# Reading an antibody interface on a halobacterial zinc finger protein

The binder covers a mixed surface of helices and loops on a small CPxCG-related zinc finger protein from Halobacteria, where proline and leucine lie among charged side chains. All structures and binding effects described here come from computation, and none has been measured.

Target: MNCPHCQTPLLRFPVADEWRPHLPEDSPGAAICPTCLTLEPDPDPPSTTPDFGEIGEPFPEGEAAVPMAVAIGLLDSLALNRAEISELFAAVEEAGTDPLLVLDRLATTGGVDSRVDLQGRRQQLEQLLE

Starting antibody Fv: VH: EVQLVESGGGLVQPGKSLKLSCEASGFTVDGYHMHWVRQAPGRGLESVAYIRKGSDEIKYADAVKGRFTVSRDNAKNLLFLQMNILKSEDTAMYYCAREYKYLDYWGQGTMVTVSS VL: DIQMTQSPSSLPASLGDRVTINCQASQDTLADINWYQQKPGKAPKLLIYYYSYLKDGVPSRFSGSGSGRDSSFTISSLESEDIGSYYCQQNDEGLATFGPGTKLEIK

Structure prediction before any mutation:
Amino acid sequence: MNCPHCQTPLLRFPVADEWRPHLPEDSPGAAICPTCLTLEPDPDPPSTTPDFGEIGEPFPEGEAAVPMAVAIGLLDSLALNRAEISELFAAVEEAGTDPLLVLDRLATTGGVDSRVDLQGRRQQLEQLLE
Amino acid sequence: EVQLVESGGGLVQPGKSLKLSCEASGFTVDGYHMHWVRQAPGRGLESVAYIRKGSDEIKYADAVKGRFTVSRDNAKNLLFLQMNILKSEDTAMYYCAREYKYLDYWGQGTMVTVSS
Amino acid sequence: DIQMTQSPSSLPASLGDRVTINCQASQDTLADINWYQQKPGKAPKLLIYYYSYLKDGVPSRFSGSGSGRDSSFTISSLESEDIGSYYCQQNDEGLATFGPGTKLEIK
């Protein structure tokens, strides 16, 4: 499964039941491009978690990884996905990671070339998530 | 196989009501953002309404606010457009469309003609 | 609210011509611009997504480019089956905002 924008192989991962409502048809998995951060639903995901470090050092590991990946993938339309991103970021925070800091650091990471302006989205999210 | 089939169009007098249906196959109507888009004869595409996946968040074009209502019947996998207080400018082909990042599947449309 | 413009509104062209249609959104919502074809009597069909990527099954004579608020759509060598209308589109807070369309006619 390759990114529709970059042709880079996607990082495929299983999505826990609580996060599936944020994907089309409550997809049991998703796939994220480590270069442009595009997210695709994956109806037949692998059973194992990928190395999210392929995105970059700022990207969280552990329980924060999947909700952070899904939230980043939903940034392509903030208006459509505001409530979903808020819930996912709350889970990232509960797991001990500052999601806005992750966005700031990814915006300056070499090798990441997000299709959305991560710094701009970070600013908009501060205003919208209060 | 993903399919969308609109029905319920027809000839109707101004001020009357009409209810359109969209039957989805190959996916769940509640599982994707869904749209109603219309096209007056010889004219361009005009967005009518949007309903968010899995929620009651709905947006309407200004031209139809207060007159049109979108709803879903998830058990029957149907999307509806209730059109009240119809005007001649509502005459159009009405399409339903599914969205994931873009409008990836469209029905063939159902024609609504509002005329005395 | 986003408004989209397209130029030209009508485009008569000959078989084999290179054809270009331009599109501009009134503001950058950070959502991509997509291109749809509507053949006479048919529903619209996605051709180009994210400015430049061809949907599967779309002939390689179709291409797109652009970034931000601006996109261009090109047919490298016009064929008779390409008659129809072409629309750019961007998402605006849920609603699918379309450009006014470009009617492509042979001859």
């Amino acid at each position: 499964m390759n990114c529709p924008h970059c042709q880079t192989p996607l990082l495929r991962f299983p999505v826990a039941d609580e996060w599936r409502p944020h994907l089309p048809e409550d997809s049991p998995g998703a796939a994220i491009c480590p270069t442009c951060l595009t997210l695709e639903p994956d109806p037949d995901p692998p059973s194992t978690t990928p190395d999210f470090g392929e995105i970059g050092e700022p990207f969280p590991e552990g329980e924060a990884a999947v909700p952070m990946a899904v939230a980043i993938g939903l940034l392509d339309s903030l208006a459509l996905n505001r409530a979903e991103i808020s819930e996912l970021f709350a889970a990232v925070e509960e797991a001990g990671t500052d999601p806005l800091l992750v966005l700031d650091r990814l915006a300056t990471t070499g090798g990441v070339d997000s299709r959305v302006d991560l710094q701009g989205r970070r600013q908009q999210l501060e205003q919208l998530l209060e | 196989e993903v399919q969308l089939v609109e029905s319920g169009g027809g000839l109707v007098q101004p001020g009357k009501s009409l209810k359109l249906s969209c039957e989805a196959s190959g996916f769940t109507v509640d599982g994707y953002h869904m749209h109603w888009v219309r096209q007056a004869p010889g004219r361009g595409l005009e967005s009518v309404a949007y309903i968010r996946k899995g929620s009651d968040e709905i947006k309407y074009a200004d031209a139809v606010k207060g007159r049109f209502t979108v709803s879903r019947d998830n058990a029957k996998n149907l999307l509806f457009l209730q059109m009240n207080i119809l005007k001649s400018e509502d005459t159009a082909m009405y399409y339903c469309a599914r969205e994931y990042k873009y409008l990836d599947y469209w029905g063939q449309g159902t024609m609504v003609t509002v005329s005395s | 609210d986003i408004q989209m413009t397209q130029s030209p509104s009508s485009l008569p062209a000959s078989l084999g011509d290179r054809v270009t249609i331009n599109c501009q959104a009134s503001q950058d919502t950070l959502a991509d611009i997509n291109w749809y074809q509507q053949k006479p009597g048919k529903a619209p069909k996605l051709l180009i997504y994210y400015y430049s990527y061809l949907k599967d099954g779309v002939p390689s004579r179709f291409s797109g480019s652009g970034s931000g608020r601006d996109s261009s759509f090109t047919i490298s060598s016009l064929e008779s089956e390409d008659i129809g209308s072409y629309y750019c589109q961007q998402n605006d807070e849920g609603l699918a905002t379309f450009g006014p369309g470009t009617k492509l006619e042979i001859k």

Numbering runs sequentially along each chain, rather than by an antibody scheme. Binder residues carry VH or VL, and all others belong to the target. Each candidate is compared with the parent sequence, the best design so far.

## In and beside CDR-L2

Problem: VL Y49, a framework residue, only grazes target H5. What does VL Y49K do?

Solution: The modelled interface deteriorates sharply, and no reliable pose emerges. So faint a contact hardly explains this, though a positive charge here may sit badly with nearby target R115.

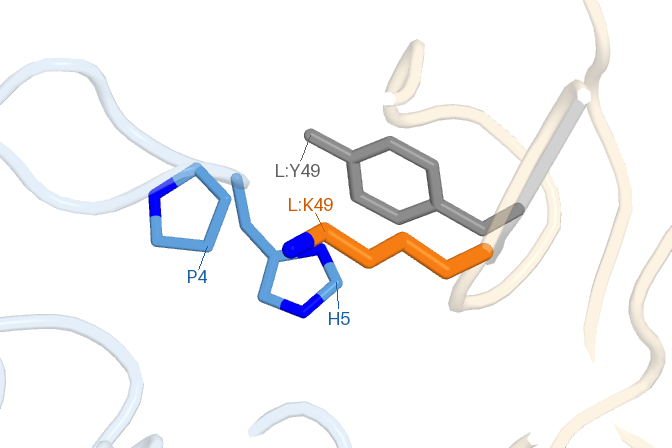
VL Y49K near target P4 and H5, with the old side chain gray, the new one orange and target residues blue. The close-ups each come from a single predicted structure, whose polar contacts are dashed; a bond that most other predictions lack is treated as absent in the text.

Problem: VL Y53 in CDR-L2 rests against target H5. How does VL Y53R fare?

Solution: It comes out far ahead in the prediction and becomes the parent sequence. The arginine hydrogen-bonds to the backbone of target S114 and R115 and lies against R115. Elsewhere, VL Y49 gains a hydrogen bond to R115 and VL D56 gains one to H5, while VH K53 leaves L23. Arginine's long reach to the backbone probably outweighs the repulsion between like charges.

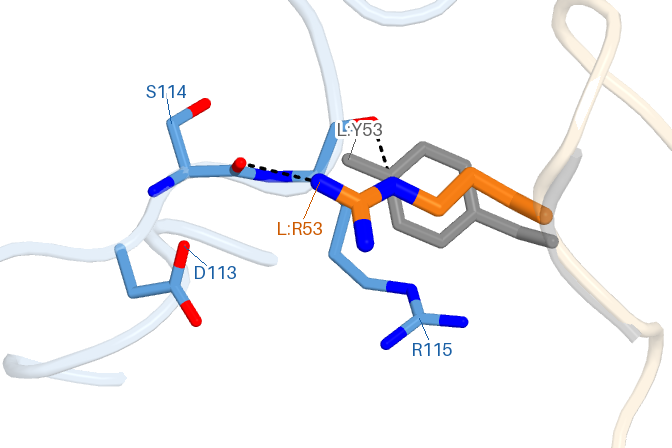
VL Y53R with target D113, S114 and R115, the old binder laid onto the new pose.

## The VH loops

Problem: VH K101 in CDR-H3 hydrogen-bonds to the backbone of target L39, forms salt bridges with E40 and D76, and presses against D76. What follows from VH K101M?

Solution: The modelled interface improves, and the swap is carried forward. Methionine nestles against target L74 and D76. VH T28 and VL E93 gain packing on E25 and L80 respectively, while VH K53 and VH Y100 lose theirs on P24 and P41. A flexible nonpolar chain seems to suit this leucine-lined spot better than a charge, which is costly to strip of water.

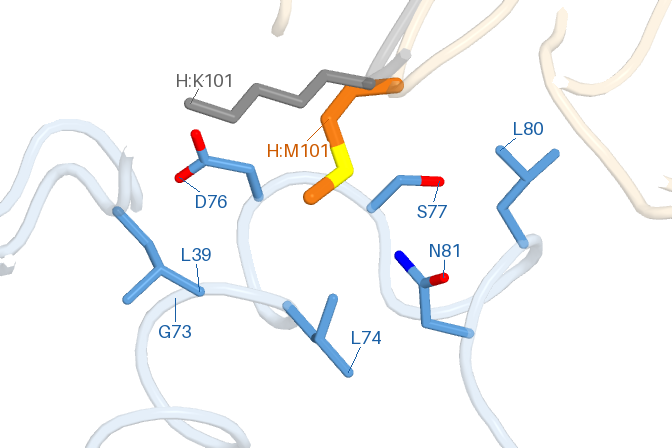
VH K101M among target L39, G73, L74, D76, S77, L80 and N81.

Problem: VH Y32 in CDR-H1 lies against target P24 and E25. What is the effect of VH Y32L?

Solution: The candidate falls far behind in the prediction, with no dependable pose. Aromatic rings stack well on proline, and branched leucine probably cannot supply the same flat face.

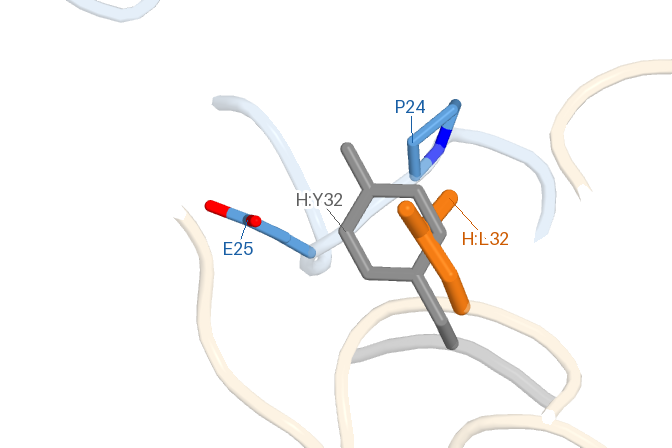
VH Y32L beside target P24 and E25.

Problem: VH T28, also in CDR-H1, touches target E25 and hydrogen-bonds to it through both backbone and side chain. How does VH T28L compare?

Solution: The prediction is about level, so the parent sequence stays. Leucine keeps the backbone bond and the packing, which suggests that the threonine hydroxyl adds little.

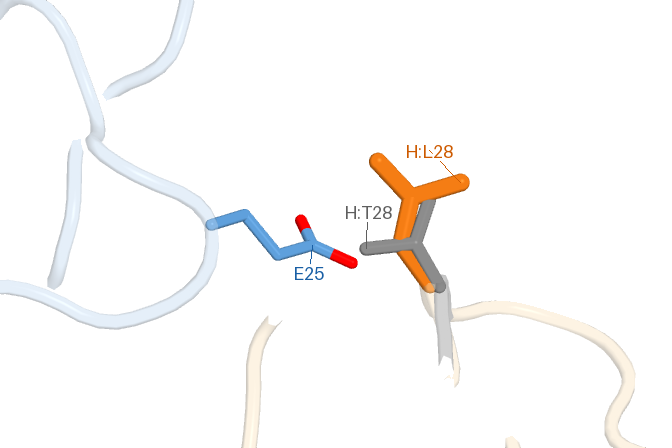
VH T28L next to target E25.

## CDR-L3 and the CDR-L2 edge

Problem: VL D92 in CDR-L3 sits against target A79 and forms a salt bridge with R82. What happens with VL D92N?

Solution: A large deterioration follows, and the model finds no convincing pose. Asparagine has nearly the same shape as aspartate, so the missing negative charge opposite R82 is the likely cause.

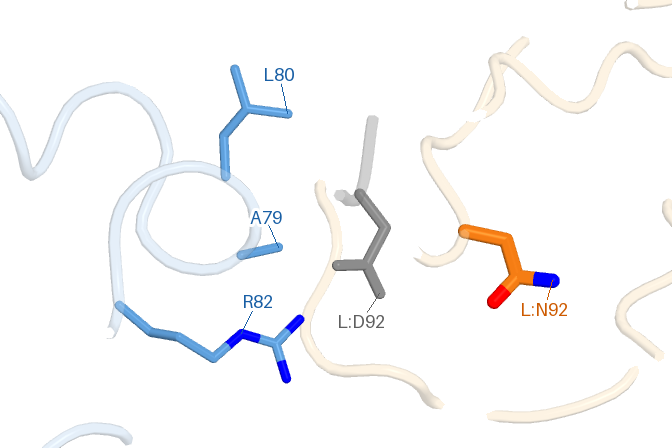
VL D92N near target A79, L80 and R82, the variant laid onto the earlier pose.

Problem: VL Y49 now hydrogen-bonds to target R115, while VL Y50 in CDR-L2 leans on V116 and hydrogen-bonds to the backbone of D117. Where does VL Y49W/Y50K land?

Solution: It lands far behind in the prediction, without a trustworthy pose. Tryptophan may crowd the site, or lysine may be repelled by target R115 and R121, but the effects cannot be separated.

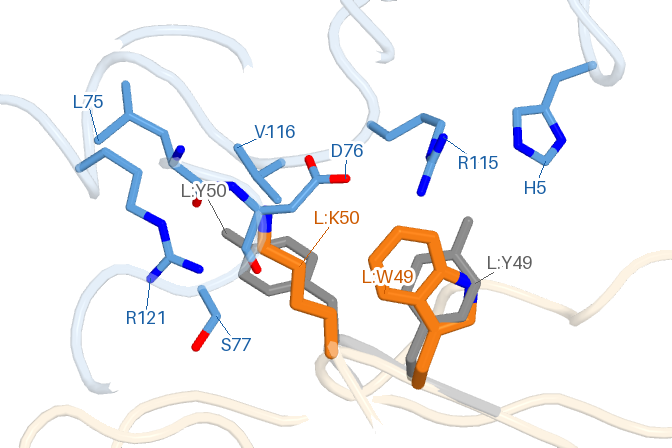
VL Y49W/Y50K with target H5, L75, D76, S77, R115, V116 and R121, the variant laid onto the earlier pose.

## CDR-H3 and CDR-L1

Problem: VH Y100 in CDR-H3 rests on target P24. What does VH Y100L bring?

Solution: The modelled interface deteriorates greatly, and the pose becomes uncertain. Nonpolar character alone appears insufficient against this proline.

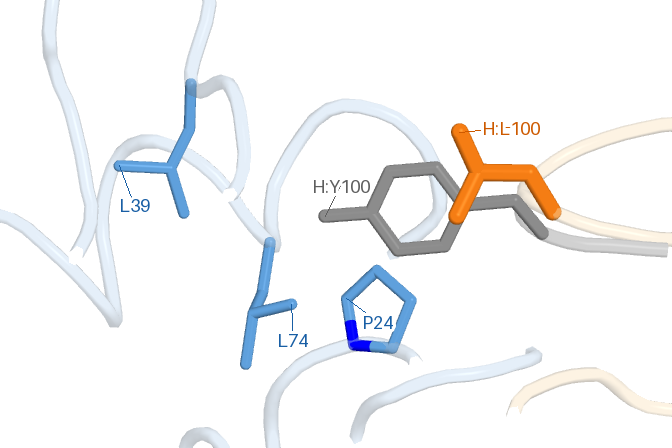
VH Y100L near target P24, L39 and L74, the variant laid onto the earlier pose.

Problem: With tyrosine still on target P24 in the parent sequence, how does VH Y100D perform?

Solution: This candidate comes out far behind in the prediction, and its pose shifts. The aspartate hydrogen-bonds to target H5 and forms a salt bridge with R115. VH M101 moves onto R115 and V116 and VH K53 regains P24, but VH T28 loses E25. The new contacts apparently cannot make up for losing the ring and the original arrangement.

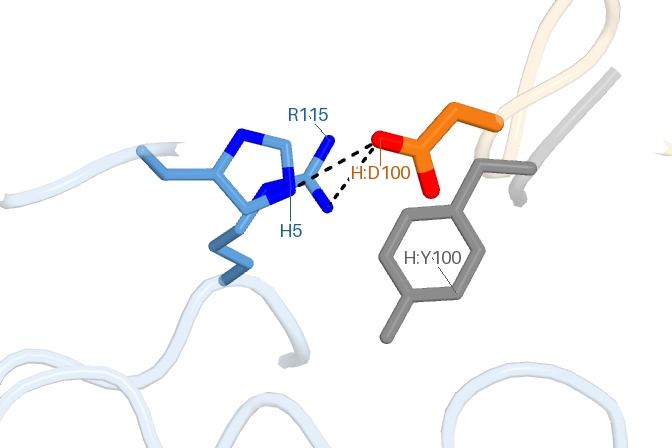
VH Y100D with target H5 and R115, the old binder laid onto the new pose.

Problem: VL D32 in CDR-L1 forms a salt bridge with target R121. What comes of VL D32G?

Solution: The modelled interface deteriorates steeply, leaving no credible pose. Glycine removes the charge partner of R121 and may also loosen the loop.

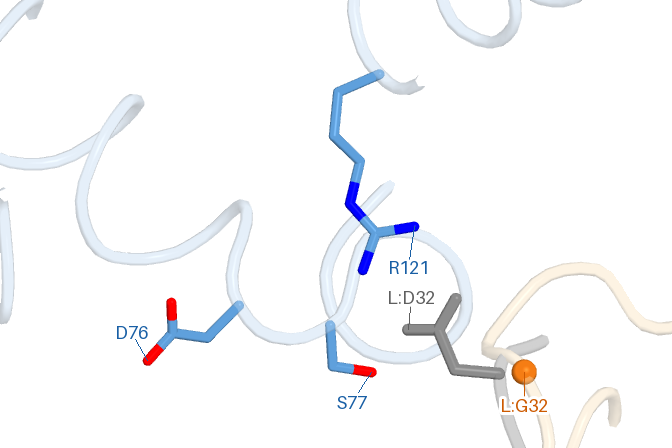
VL D32G near target D76, S77 and R121, the variant laid onto the earlier pose.

Problem: VH Y100 contacts target P24, and VL L30 in CDR-L1 fits against A79, R82, Q124 and L128. What is the result of combining VH Y100K/VL L30Y?

Solution: The pair ends up far behind in the prediction, with no settled pose. Losing the ring at VH 100 could be enough, so this says little about tyrosine at VL 30.

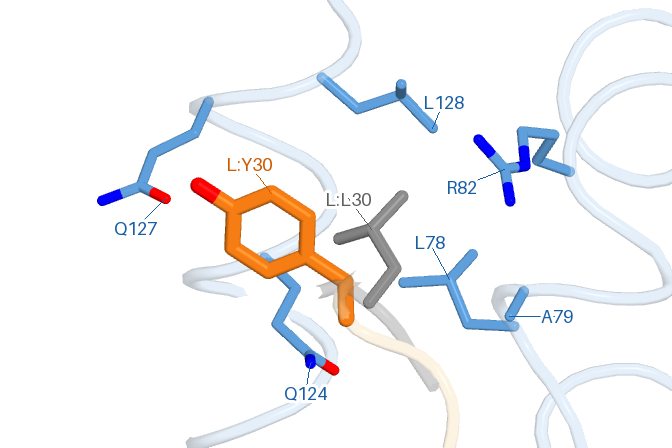
VL L30Y among target L78, A79, R82, Q124, Q127 and L128, the variant laid onto the earlier pose.

Problem: VH Y100H puts a different ring in place of the one on target P24. How does it do?

Solution: The modelled interface deteriorates severely, and no pose is reliable. Histidine is smaller and more polar than tyrosine. Taken together, the swaps here suggest a need for a broad aromatic side chain.

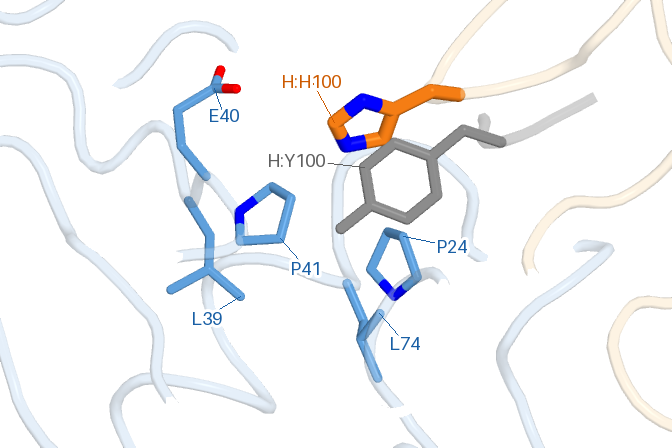
VH Y100H with target P24, L39, E40, P41 and L74.

## Around the VL contacts and target D76

Problem: VL T29 in CDR-L1 has no stable target contact, and framework VL Y49 hydrogen-bonds to target R115. What does VL T29S/Y49D produce?

Solution: It comes out ahead in the prediction, and both swaps enter the parent sequence. The serine just brushes target Q124, and the aspartate makes no lasting contact. Elsewhere, VH Y102 gains a hydrogen bond to D76 and VL R53 gains a salt bridge with it, while VL D56 loses H5 and VL E93 loses L80. An acid might ease the crowding of positive charge between VL R53 and target R115, which would fit the earlier lysine result at VL 49. Neither swap is tested alone, so neither can take the credit.

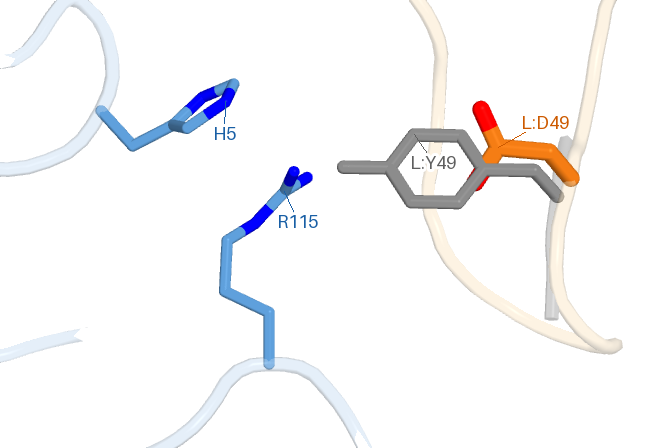
VL Y49D near target H5 and R115.

Problem: VL Y50 lies on target V116 and hydrogen-bonds to the backbone of D117. What changes with VL Y50I?

Solution: The modelled interface holds about steady, and the parent sequence is kept. Isoleucine settles against target D76 instead, VH M101 gains N81, and VL L30 loses Q124. The new packing seems to offset the lost contacts, so tyrosine is not essential here.

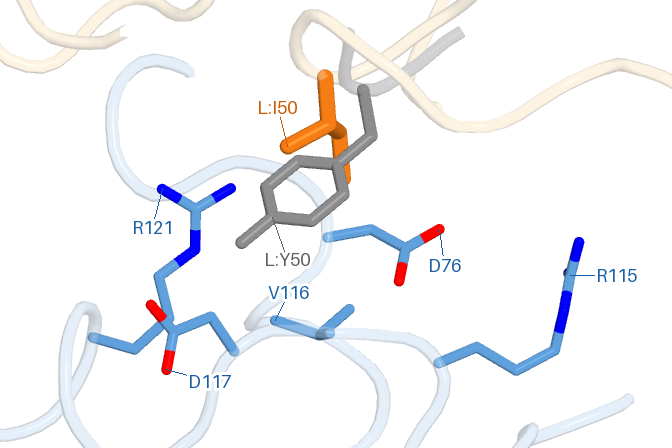
VL Y50I with target D76, R115, V116, D117 and R121.

Problem: VL L30 now nestles among target L78, A79, R82, Q124 and L128. How does VL L30K turn out?

Solution: It comes out behind in the prediction and is dropped. Lysine keeps target Q124 and L128 and reaches Q127 with a hydrogen bond, but abandons L78, A79 and R82. A charge probably suits this largely nonpolar patch poorly, especially beside an arginine.

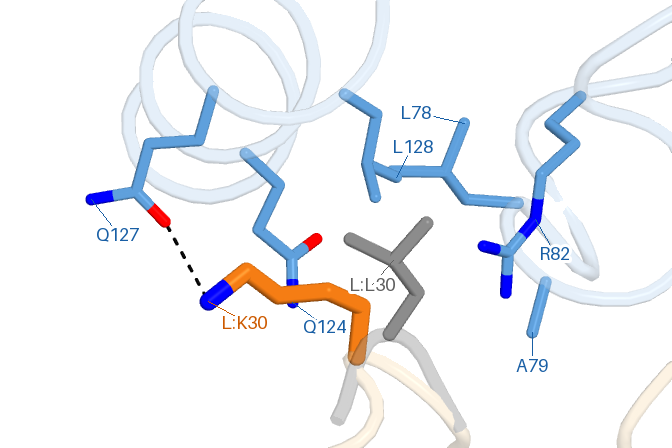
VL L30K among target L78, A79, R82, Q124, Q127 and L128.

Problem: VH Y102 in CDR-H3 hydrogen-bonds to target D76. What does VH Y102S do?

Solution: The prediction is essentially unchanged, and the swap is not kept. Serine has no persistent target contact, while VL E93 regains L80. The bond to D76 appears dispensable.

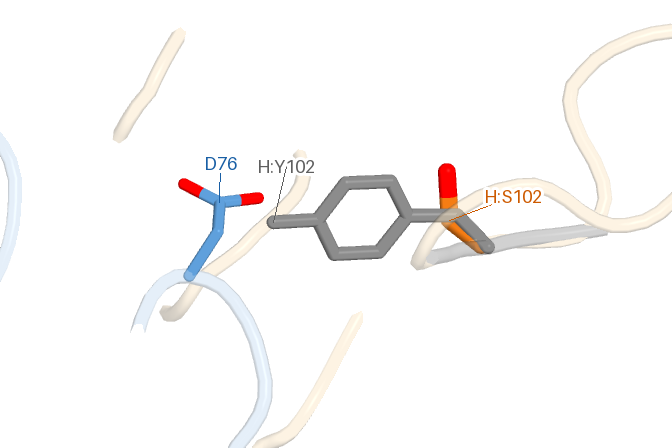
VH Y102S near target D76.

## What this target wants

The best design carries VH K101M and VL T29S/Y49D/Y53R. It comes out far ahead of the start in the prediction, with a confidently modelled interface.

Best design: VH: EVQLVESGGGLVQPGKSLKLSCEASGFTVDGYHMHWVRQAPGRGLESVAYIRKGSDEIKYADAVKGRFTVSRDNAKNLLFLQMNILKSEDTAMYYCAREYMYLDYWGQGTMVTVSS VL: DIQMTQSPSSLPASLGDRVTINCQASQDSLADINWYQQKPGKAPKLLIDYYSRLKDGVPSRFSGSGSGRDSSFTISSLESEDIGSYYCQQNDEGLATFGPGTKLEIK

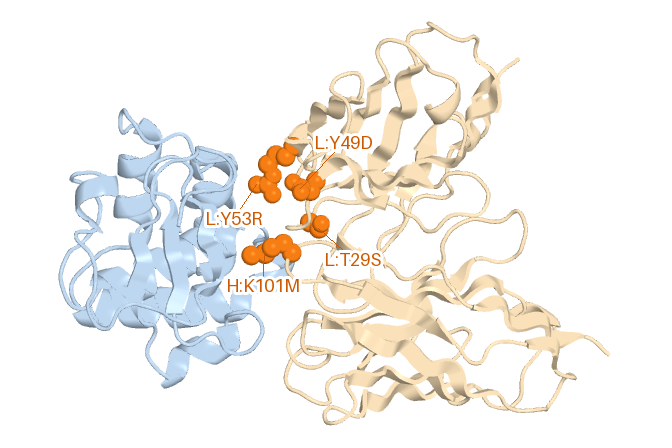
The whole final complex, with the target pale blue, the binder pale orange and side chains that differ from the start as orange spheres.

The predictions favor tyrosines at VH 32 and VH 100 against target P24, and aspartates at VL 32 and VL 92 opposite target R121 and R82. They favor nonpolar side chains on the helical surface, with methionine at VH 101 against L74 and leucine at VL 30 between A79 and L128. Arginine at VL 53, lying along R115 and within reach of D76, is predicted to help greatly. Aspartate at VL 49 is supported only together with serine at VL 29.

VH 28, VH 102 and VL 50 each tolerate a different side chain in the models. The predictions argue against shrinking the rings on P24, removing the acids that face R82 and R121, and placing lysine at VL 30, VL 49 or VH 101.